# Reshaping a nanobody's interface with an AraC-family regulator

The surface this nanobody covers is mostly helical, bordered by strands and loops, and mixes hydrophobic side chains with charged ones. It belongs to an AraC-family transcriptional regulator from Desulfovibrionaceae, possibly a single domain of that protein.

Target sequence: MADRSTEYREIPGLKGVGVVRHAGPPPTTARHAHRSVCVGAVLSGVRAIETPDGRREASAGQVLVIPSGLAHACPDAGESDSVTVSLAPACFETAGLAPCLAPDAPCVIDDPARFGDVLRLADLARGAASHLERQAALLAVMEPLCREGDRSDVDPAEPERIALVRRHLDAACAEDVRLEDLAGLAGCSPCRLNRLFARTVGMPPHEYQVLRRVGLAKACIRGGMGLAESAAEAGFSDQSHMTRCFRKVMGMTPGVFAAGVSAAKKG

Starting nanobody: QVQLVETGGGLVQPGGSLRLSCTASGFTLGLSVFTWYRQAPGKQRELVAVILSGFLIYNYTDSVRGRFTISRDNTKNMVYLQMNSLKPEDTAVYYCNVGSRESWGQGTQVTVSS

Computed backbone of the complex, before any changes:
Amino acid sequence: MADRSTEYREIPGLKGVGVVRHAGPPPTTARHAHRSVCVGAVLSGVRAIETPDGRREASAGQVLVIPSGLAHACPDAGESDSVTVSLAPACFETAGLAPCLAPDAPCVIDDPARFGDVLRLADLARGAASHLERQAALLAVMEPLCREGDRSDVDPAEPERIALVRRHLDAACAEDVRLEDLAGLAGCSPCRLNRLFARTVGMPPHEYQVLRRVGLAKACIRGGMGLAESAAEAGFSDQSHMTRCFRKVMGMTPGVFAAGVSAAKKG
Amino acid sequence: QVQLVETGGGLVQPGGSLRLSCTASGFTLGLSVFTWYRQAPGKQRELVAVILSGFLIYNYTDSVRGRFTISRDNTKNMVYLQMNSLKPEDTAVYYCNVGSRESWGQGTQVTVSS
């Protein structure tokens, strides 16, 4: 029997979210059910489940979704490597998402974007990130699993409330901002706030925060501050976190930027 | 808007090696997941390898494990696929992707034949 490896982690700041990495043969289990919704990205091999309605299989590059409360067994389908995100039902309720999963139908999603979303969320169990970054990754996994609400009530004050949220981010971008705090300012659910901000501002709140933090880091560096100190001042968890974000925004590392600033001052 | 450019394909003999490169340009915070796919004639695209920015979870399909190696140069924003011990069944157009159904490059042709 081939060795199985299993690693479990929780994601800091995301209550009710667990991440499991399986490699090798999956655990063969008797029929059972979970309260959590399980969303599994298959990295290699085949992941299979058996339900009362039959068998479902997901292969490399696909996502297997097991709804809350669905009775299933995990048959031996050979060796596989997969990353599964376990989502407590409260995650959806807290985000303001409508109850959304057909409770009796697992599904296989063959979409590189959904596959990437699961991996990005799972990756945050180990990495430096802001709360907004973690919350955005969680929403990206949850939203496709929800039925679109056809509540298209337009609130005439929404643009003004989004402008208030934007001003708050402008003033507090270096602080550890949470999505529910922004949602409170906007008077709506976290999920609705994320969507409305993206529509109104042209990007979601977490991307906007990164832009503002990079701007702050640039100012710190121009003022002669060291890179580690600049990262802390701009609200990044560490210099590595700043470097990743800075490169994505500026197309160069903070070190390259700092060298250019120093050269200009000597000239 | 991300643009992806794959290079490094070509014709090689069985047992040969190639190194594919993927250059991503543009800004998006969603670019932390890079994948290589390949598509042989008459077949659907299949996942070949995955790399995550900064956390280095490397994974490979069974058919290429031990022969292909994915890597990333963070200073150049490039992802590579080193392909060794190439076999005729590796013949395909190879694509990189950044977790987007819509952002595909033109791909690079790899042909393995005598």

Residues are numbered sequentially along each chain, not by an antibody scheme. All structures, and all verdicts on whether a swap strengthens, weakens or preserves binding, come from computation rather than measurement. Each trial modifies the incumbent, the best design so far, and is compared with it.

## Trial 1: Asn59→Phe

What does an aromatic ring do at this CDR2 position?

Result: The swap is predicted to be harmful. Asn59 rests against the target's Leu43 and Asp81, whereas the variant finds no reliable binding position. A bulky, nonpolar ring may suit this partly polar spot poorly.

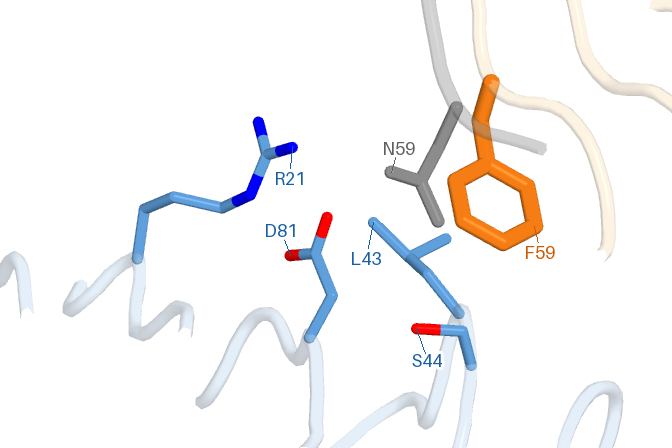
Asn59→Phe near Arg21, Leu43, Ser44 and Asp81, with the old side chain gray, the new one orange and target residues blue. Dashes in these pictures mark polar contacts in a single prediction; the text goes by what most predictions agree on, which may be fewer bonds.

## Trial 2: Gly30→Asp

How does CDR1 respond to a negative charge?

Result: The modelled interface improves greatly, and Asp30 is carried forward. Glycine offers only a backbone hydrogen bond to the target's Arg120; aspartate lies against that arginine and forms a salt bridge, a plausible source of the gain. The backbones of binder Gly54 and Phe55 also gain hydrogen bonds to target Asp123, although binder Leu29 loses some packing.

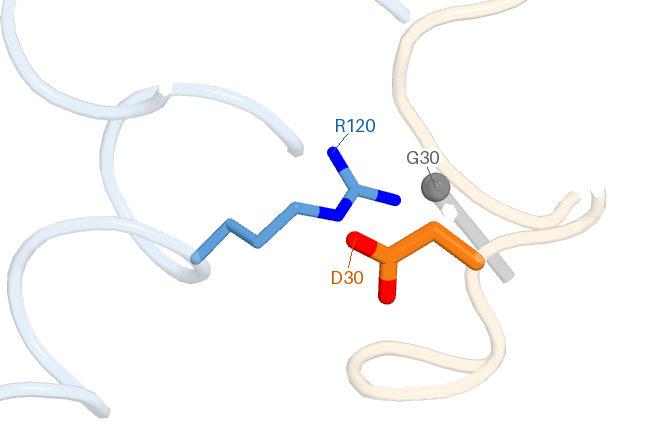
Gly30→Asp beside the target's Arg120.

## Trial 3: Ser100→Asn

What follows from a larger polar side chain in CDR3?

Result: The variant underperforms in silico. Serine grazes the target's Ala113 and Arg120, and asparagine grazes Asp117 and Arg120. Such faint contacts do not explain the loss.

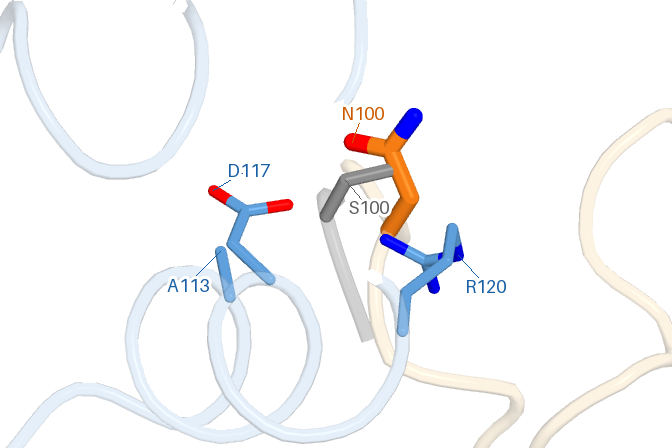
Ser100→Asn with the target's Ala113, Asp117 and Arg120.

## Trial 4: Gly99→Met

What happens when the neighbouring glycine acquires a long side chain?

Result: This is predicted to be severely damaging. Gly99 brushes the target's Pro112, Ala113, Gly116 and Arg120. Methionine presses on Gly116, and binder Thr28 gains contacts with target Arg247 and Lys248. Despite these additions, the side chain may obstruct CDR3's close approach to the helix.

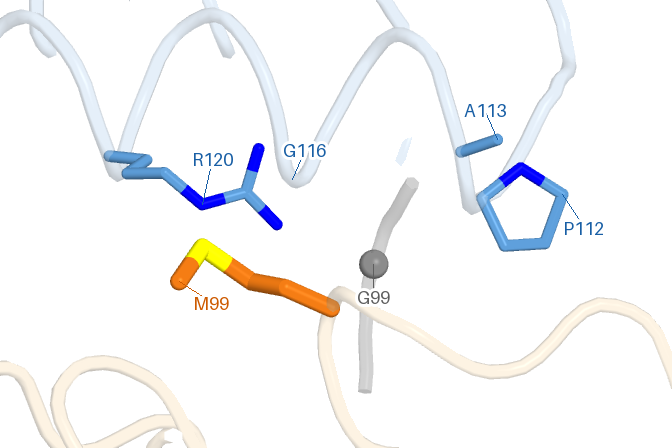
Gly99→Met facing the target's Pro112, Ala113, Gly116 and Arg120.

## Trial 5: Phe55→Leu

How does leucine compare with a ring in CDR2?

Result: Leucine outperforms it in silico and joins the incumbent. Phe55 covers the target's Ala122, Asp123, Ala125 and Arg126. Leu55 touches just Asp123 and Arg126, keeping the backbone hydrogen bond to Asp123.

Elsewhere, Asp30 loses its salt bridge, Asn59 loses a hydrogen bond to target Asp81, and binder Arg101 nears the like-charged target Arg114. Leucine may fit more comfortably, but the contacts do not account for the gain.

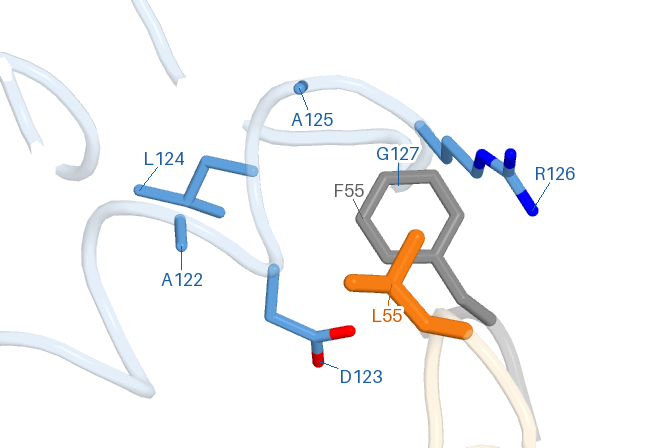
Phe55→Leu along the target's Ala122 to Gly127.

## Trial 6: Gly99→Ser

What about a small polar residue at position 99?

Result: The modelled interface deteriorates. In this incumbent, Gly99's backbone hydrogen-bonds to the target's Arg120; serine only skims that area. Binder Leu52 loses target Leu119 and Leu55 loses its hold on Asp123, which suggests a shift reaching CDR2. Asp30's salt bridge returns without rescuing the variant.

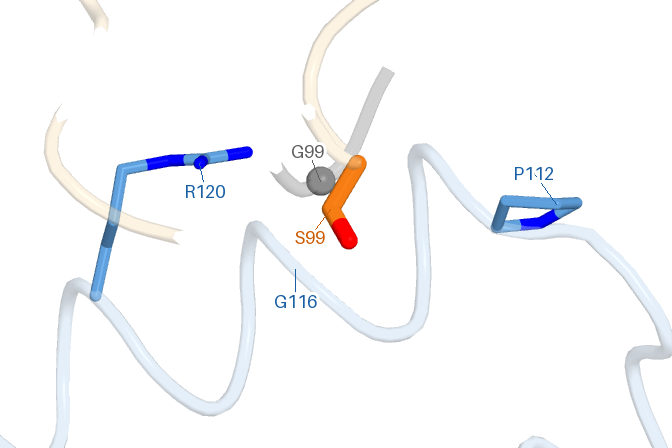
Gly99→Ser near the target's Pro112, Gly116 and Arg120.

## Trial 7: Thr28→Gln, Leu52→Arg and Gly54→Lys

What do a CDR1 amide and two positive charges in CDR2 bring?

Result: Together they are predicted to be very harmful. In the incumbent, Thr28 grazes the target's Lys248, Leu52 sits on Leu119 and Asp123, and Gly54's backbone bonds to Asp123. The variant has no dependable placement. Losing hydrophobic packing is one possible cause, but no swap is isolated.

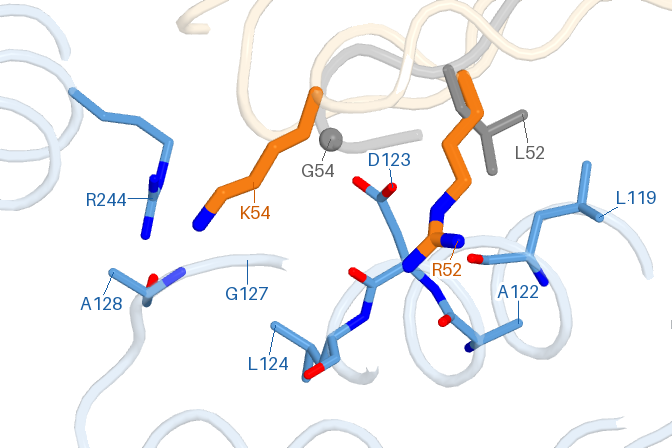
Leu52→Arg and Gly54→Lys laid onto the earlier design's pose, with target residues including Leu119, Asp123 and Arg244.

## Trial 8: Gly99→Ala

What difference does a single methyl group make?

Result: Alanine underperforms in silico. It preserves the backbone hydrogen bond to the target's Arg120, yet binder Leu52 slips off Asp123. That bond alone therefore cannot explain the preference for glycine, whose small size or backbone flexibility probably matters.

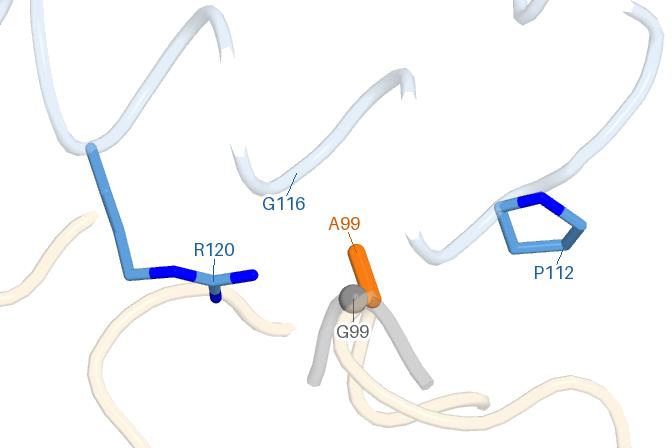
Gly99→Ala near the target's Pro112, Gly116 and Arg120.

## Trial 9: Val33→Glu

How does an acid fare at this CDR1 position?

Result: The swap is predicted to be highly damaging. Val33 nestles against the target's Leu119 and Arg120, while the variant cannot be placed with confidence. Even with arginine nearby, burying a charge against leucine is likely costly.

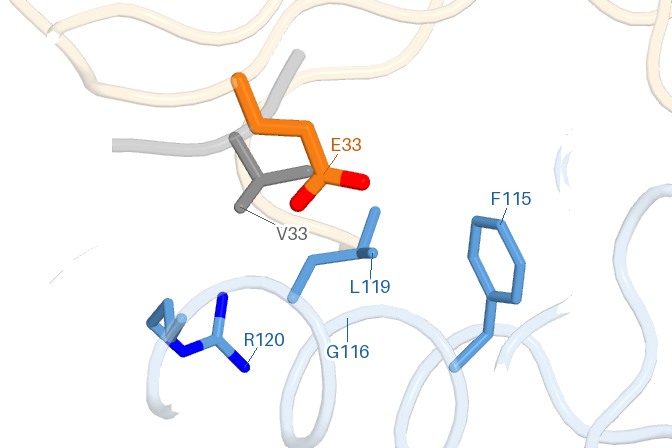
Val33→Glu facing the target's Phe115, Gly116, Leu119 and Arg120.

## Trial 10: Leu55→Val, Tyr58→Val and Asn59→Lys

How do two valines and a lysine affect CDR2?

Result: The combination is predicted to be harmful. Val55 keeps the backbone bond to the target's Asp123 but stops packing against it, and position 58 has no lasting contact either way. Lys59 forms a salt bridge with Asp81, but gives up asparagine's hydrogen bond to the Leu43 backbone and approaches positive Arg21.

Binder Arg65 also loses its bond to target Ser44, while Asp30 regains Arg120. The losses may outweigh the salt bridges, though no single swap can be blamed.

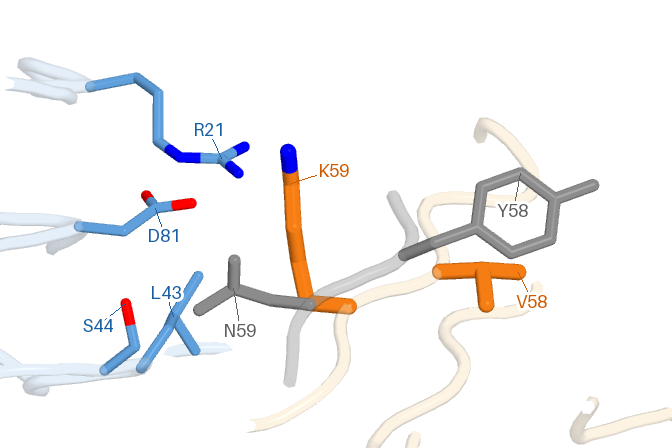
Asn59→Lys and Tyr58→Val with the target's Arg21, Leu43, Ser44 and Asp81.

## Trial 11: Leu52→Lys

What does a positive charge do here on its own?

Result: The modelled interface deteriorates sharply. Leucine's packing against the target's Leu119 and Asp123 gives way to an uncertain binding position. This site apparently needs hydrophobic cover more than a partner for the aspartate, consistent with trial 7.

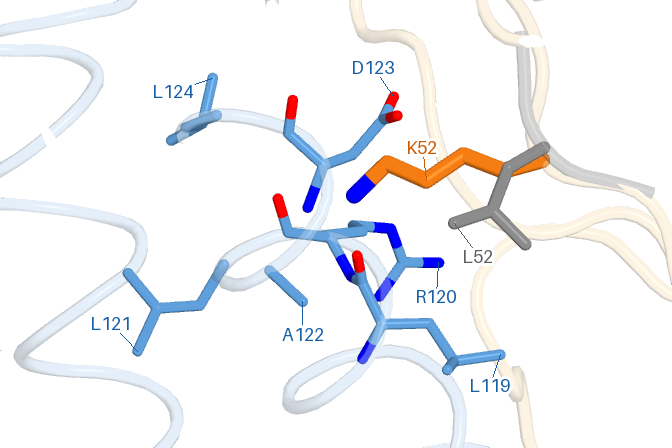
Leu52→Lys laid onto the earlier design's pose, beside the target's Leu119 to Leu124.

## Trial 12: Arg101→His

How does histidine compare with arginine in CDR3?

Result: Histidine underperforms in silico. Arg101 forms a salt bridge with the target's Asp111 while lying near Arg114. His101 drops both attraction and repulsion and leans on Ala113, and binder Asn59 loses its bond to target Leu43. The new packing may not repay those lost bonds.

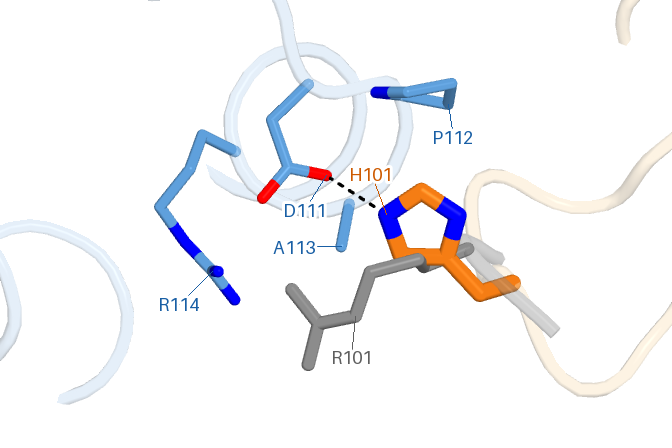
Arg101→His with the target's Asp111, Pro112, Ala113 and Arg114.

## Trial 13: Ser53→Ala, Gly54→Ser and Gly99→Asp

What comes of changing small residues in two loops together?

Result: The set is predicted to be severely damaging. Originally, Ser53 grazes the target's Asp123, and the backbones of Gly54 and Gly99 bond to Asp123 and Arg120 respectively. No trustworthy complex emerges for the variant. Earlier swaps make Asp99 a suspect, without proving it responsible.

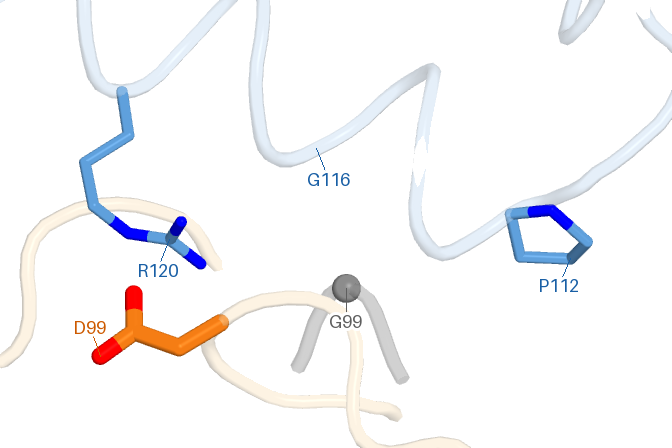
Gly99→Asp near the target's Pro112, Gly116 and Arg120.

## Trial 14: Leu31→Pro, Ser53→Ile and Arg101→Gly

What happens with a swap in each CDR?

Result: The trio is predicted to be advantageous, and all three are carried forward. Pro31 brushes the target's Lys248, where leucine had no steady contact. Ile53, like serine, only grazes Asp123. Gly101 skims Pro112 and Ala113, shedding both the Asp111 salt bridge and the repulsion from Arg114.

Some hydrogen bonds disappear elsewhere, but binder Ser32 now bonds to Asp123, Val33 packs against it, and Leu55 reaches Ala122. The loops may sit better on this helix, though the credit cannot be divided.

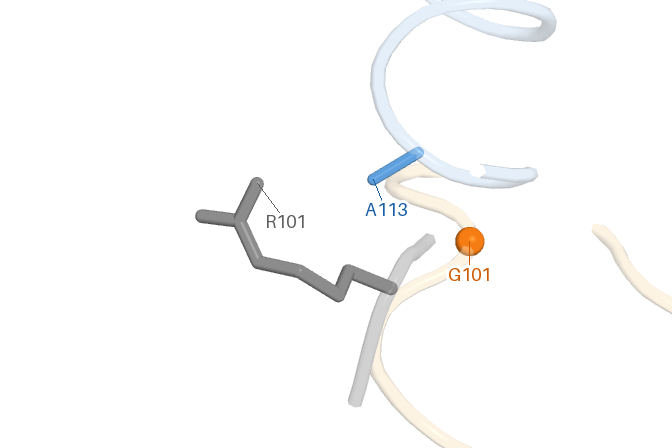
Arg101→Gly near the target's Ala113, with the old binder laid onto the new pose.

## Trial 15: Leu29→Pro, Ser32→Ala and Val50→Pro

How do two prolines and an alanine fare?

Result: The variant underperforms badly in silico and docks differently. Leu29 lies against the target's His206, Glu207 and Val210, whereas Pro29 meets Arg120. Ala32 cannot make serine's hydrogen bond to Asp123, and Pro50 loses valine's contact with Leu43. Any of these losses, or backbone strain from proline, could contribute.

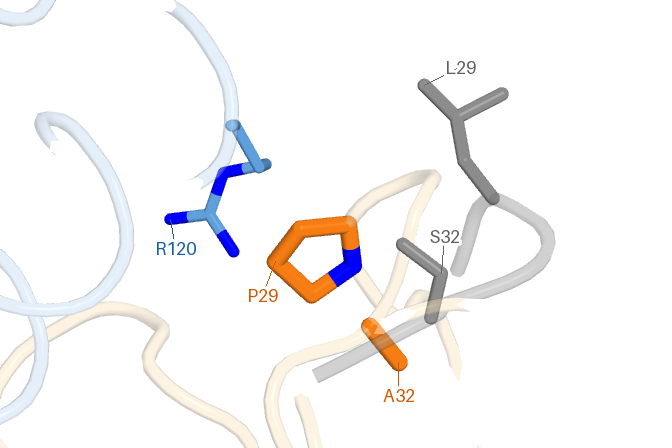
Leu29→Pro and Ser32→Ala with the target's Arg120, the old binder laid onto the new pose.

## Trial 16: Gly54→Arg, Ile57→Tyr and Gly101→Ser

What do larger side chains at these positions bring?

Result: They are predicted to be tolerated, with no clear gain, so the incumbent stays. Arg54 keeps the backbone bond to the target's Asp123, adds packing around Leu124, and bonds to the backbones of Arg126 and Ala128. Tyr57 retains isoleucine's contact with Arg21, adding Val83 and a hydrogen bond to Glu7. Ser101, like glycine, makes only faint contact.

Binder Ser100 gains contacts too, while Phe27 loses target Val249. A larger interface need not be a better one.

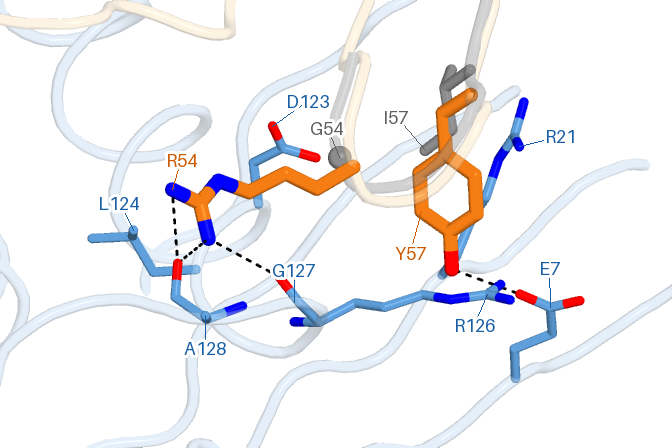
Gly54→Arg and Ile57→Tyr with target residues including Glu7, Arg21, Asp123 and Arg126.

## Trial 17: Phe34→Tyr

What does an added hydroxyl change in CDR1?

Result: The swap is predicted to be harmless but brings no benefit, and is not kept. Neither ring makes lasting contact with the target, which probably explains the indifference.

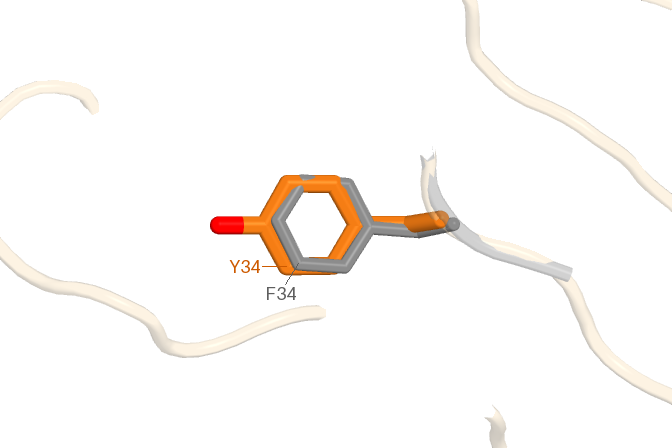
Phe34→Tyr, with no target residue close enough to be drawn.

## The best design

The design from trial 14 is best overall, combining Gly30→Asp, Leu31→Pro, Ser53→Ile, Phe55→Leu and Arg101→Gly. It far outperforms the start in silico, and its interface is modelled with confidence.

Final nanobody: QVQLVETGGGLVQPGGSLRLSCTASGFTLDPSVFTWYRQAPGKQRELVAVILIGLLIYNYTDSVRGRFTISRDNTKNMVYLQMNSLKPEDTAVYYCNVGSGESWGQGTQVTVSS

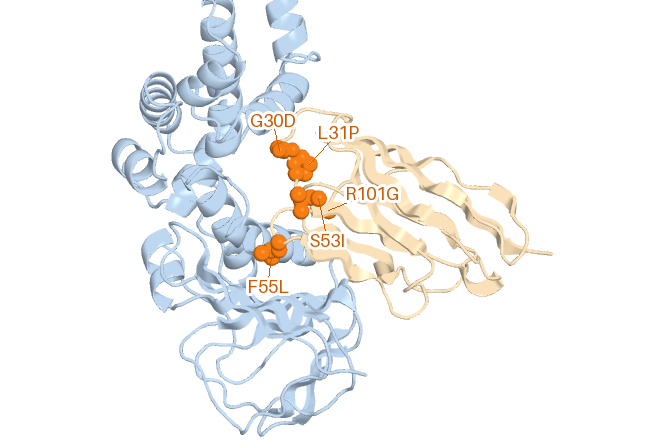
The final complex, with the target pale blue, the binder pale orange and the side chains that differ from the start as orange spheres.

## What this target wants from a binder

The predictions favor hydrophobic cover on the target's Leu119, supplied by binder Val33 and Leu52, with hydrogen bonds to nearby Asp123 from Ser32 and the backbones of residues 54 and 55. They prefer leucine to phenylalanine at 55, and glycine at 99, where CDR3 approaches target Arg120.

They also favor aspartate at binder position 30, though its partner varies: Arg120 at first, Arg244 in the final model. Binder Asn59 suits the partly polar patch of target Leu43, Ser44 and Asp81. Hydrophobic support comes from binder Phe27, Leu29, Leu47, Val50 and Trp104, none of them tested alone.

The predictions argue against a charge at binder position 33 or 52, a bulky ring at 59, and even a small side chain at 99. Extra contacts and salt bridges do not reliably improve predicted binding, so preserving the close fit along the helix bearing Leu119, Arg120 and Asp123 appears to come first.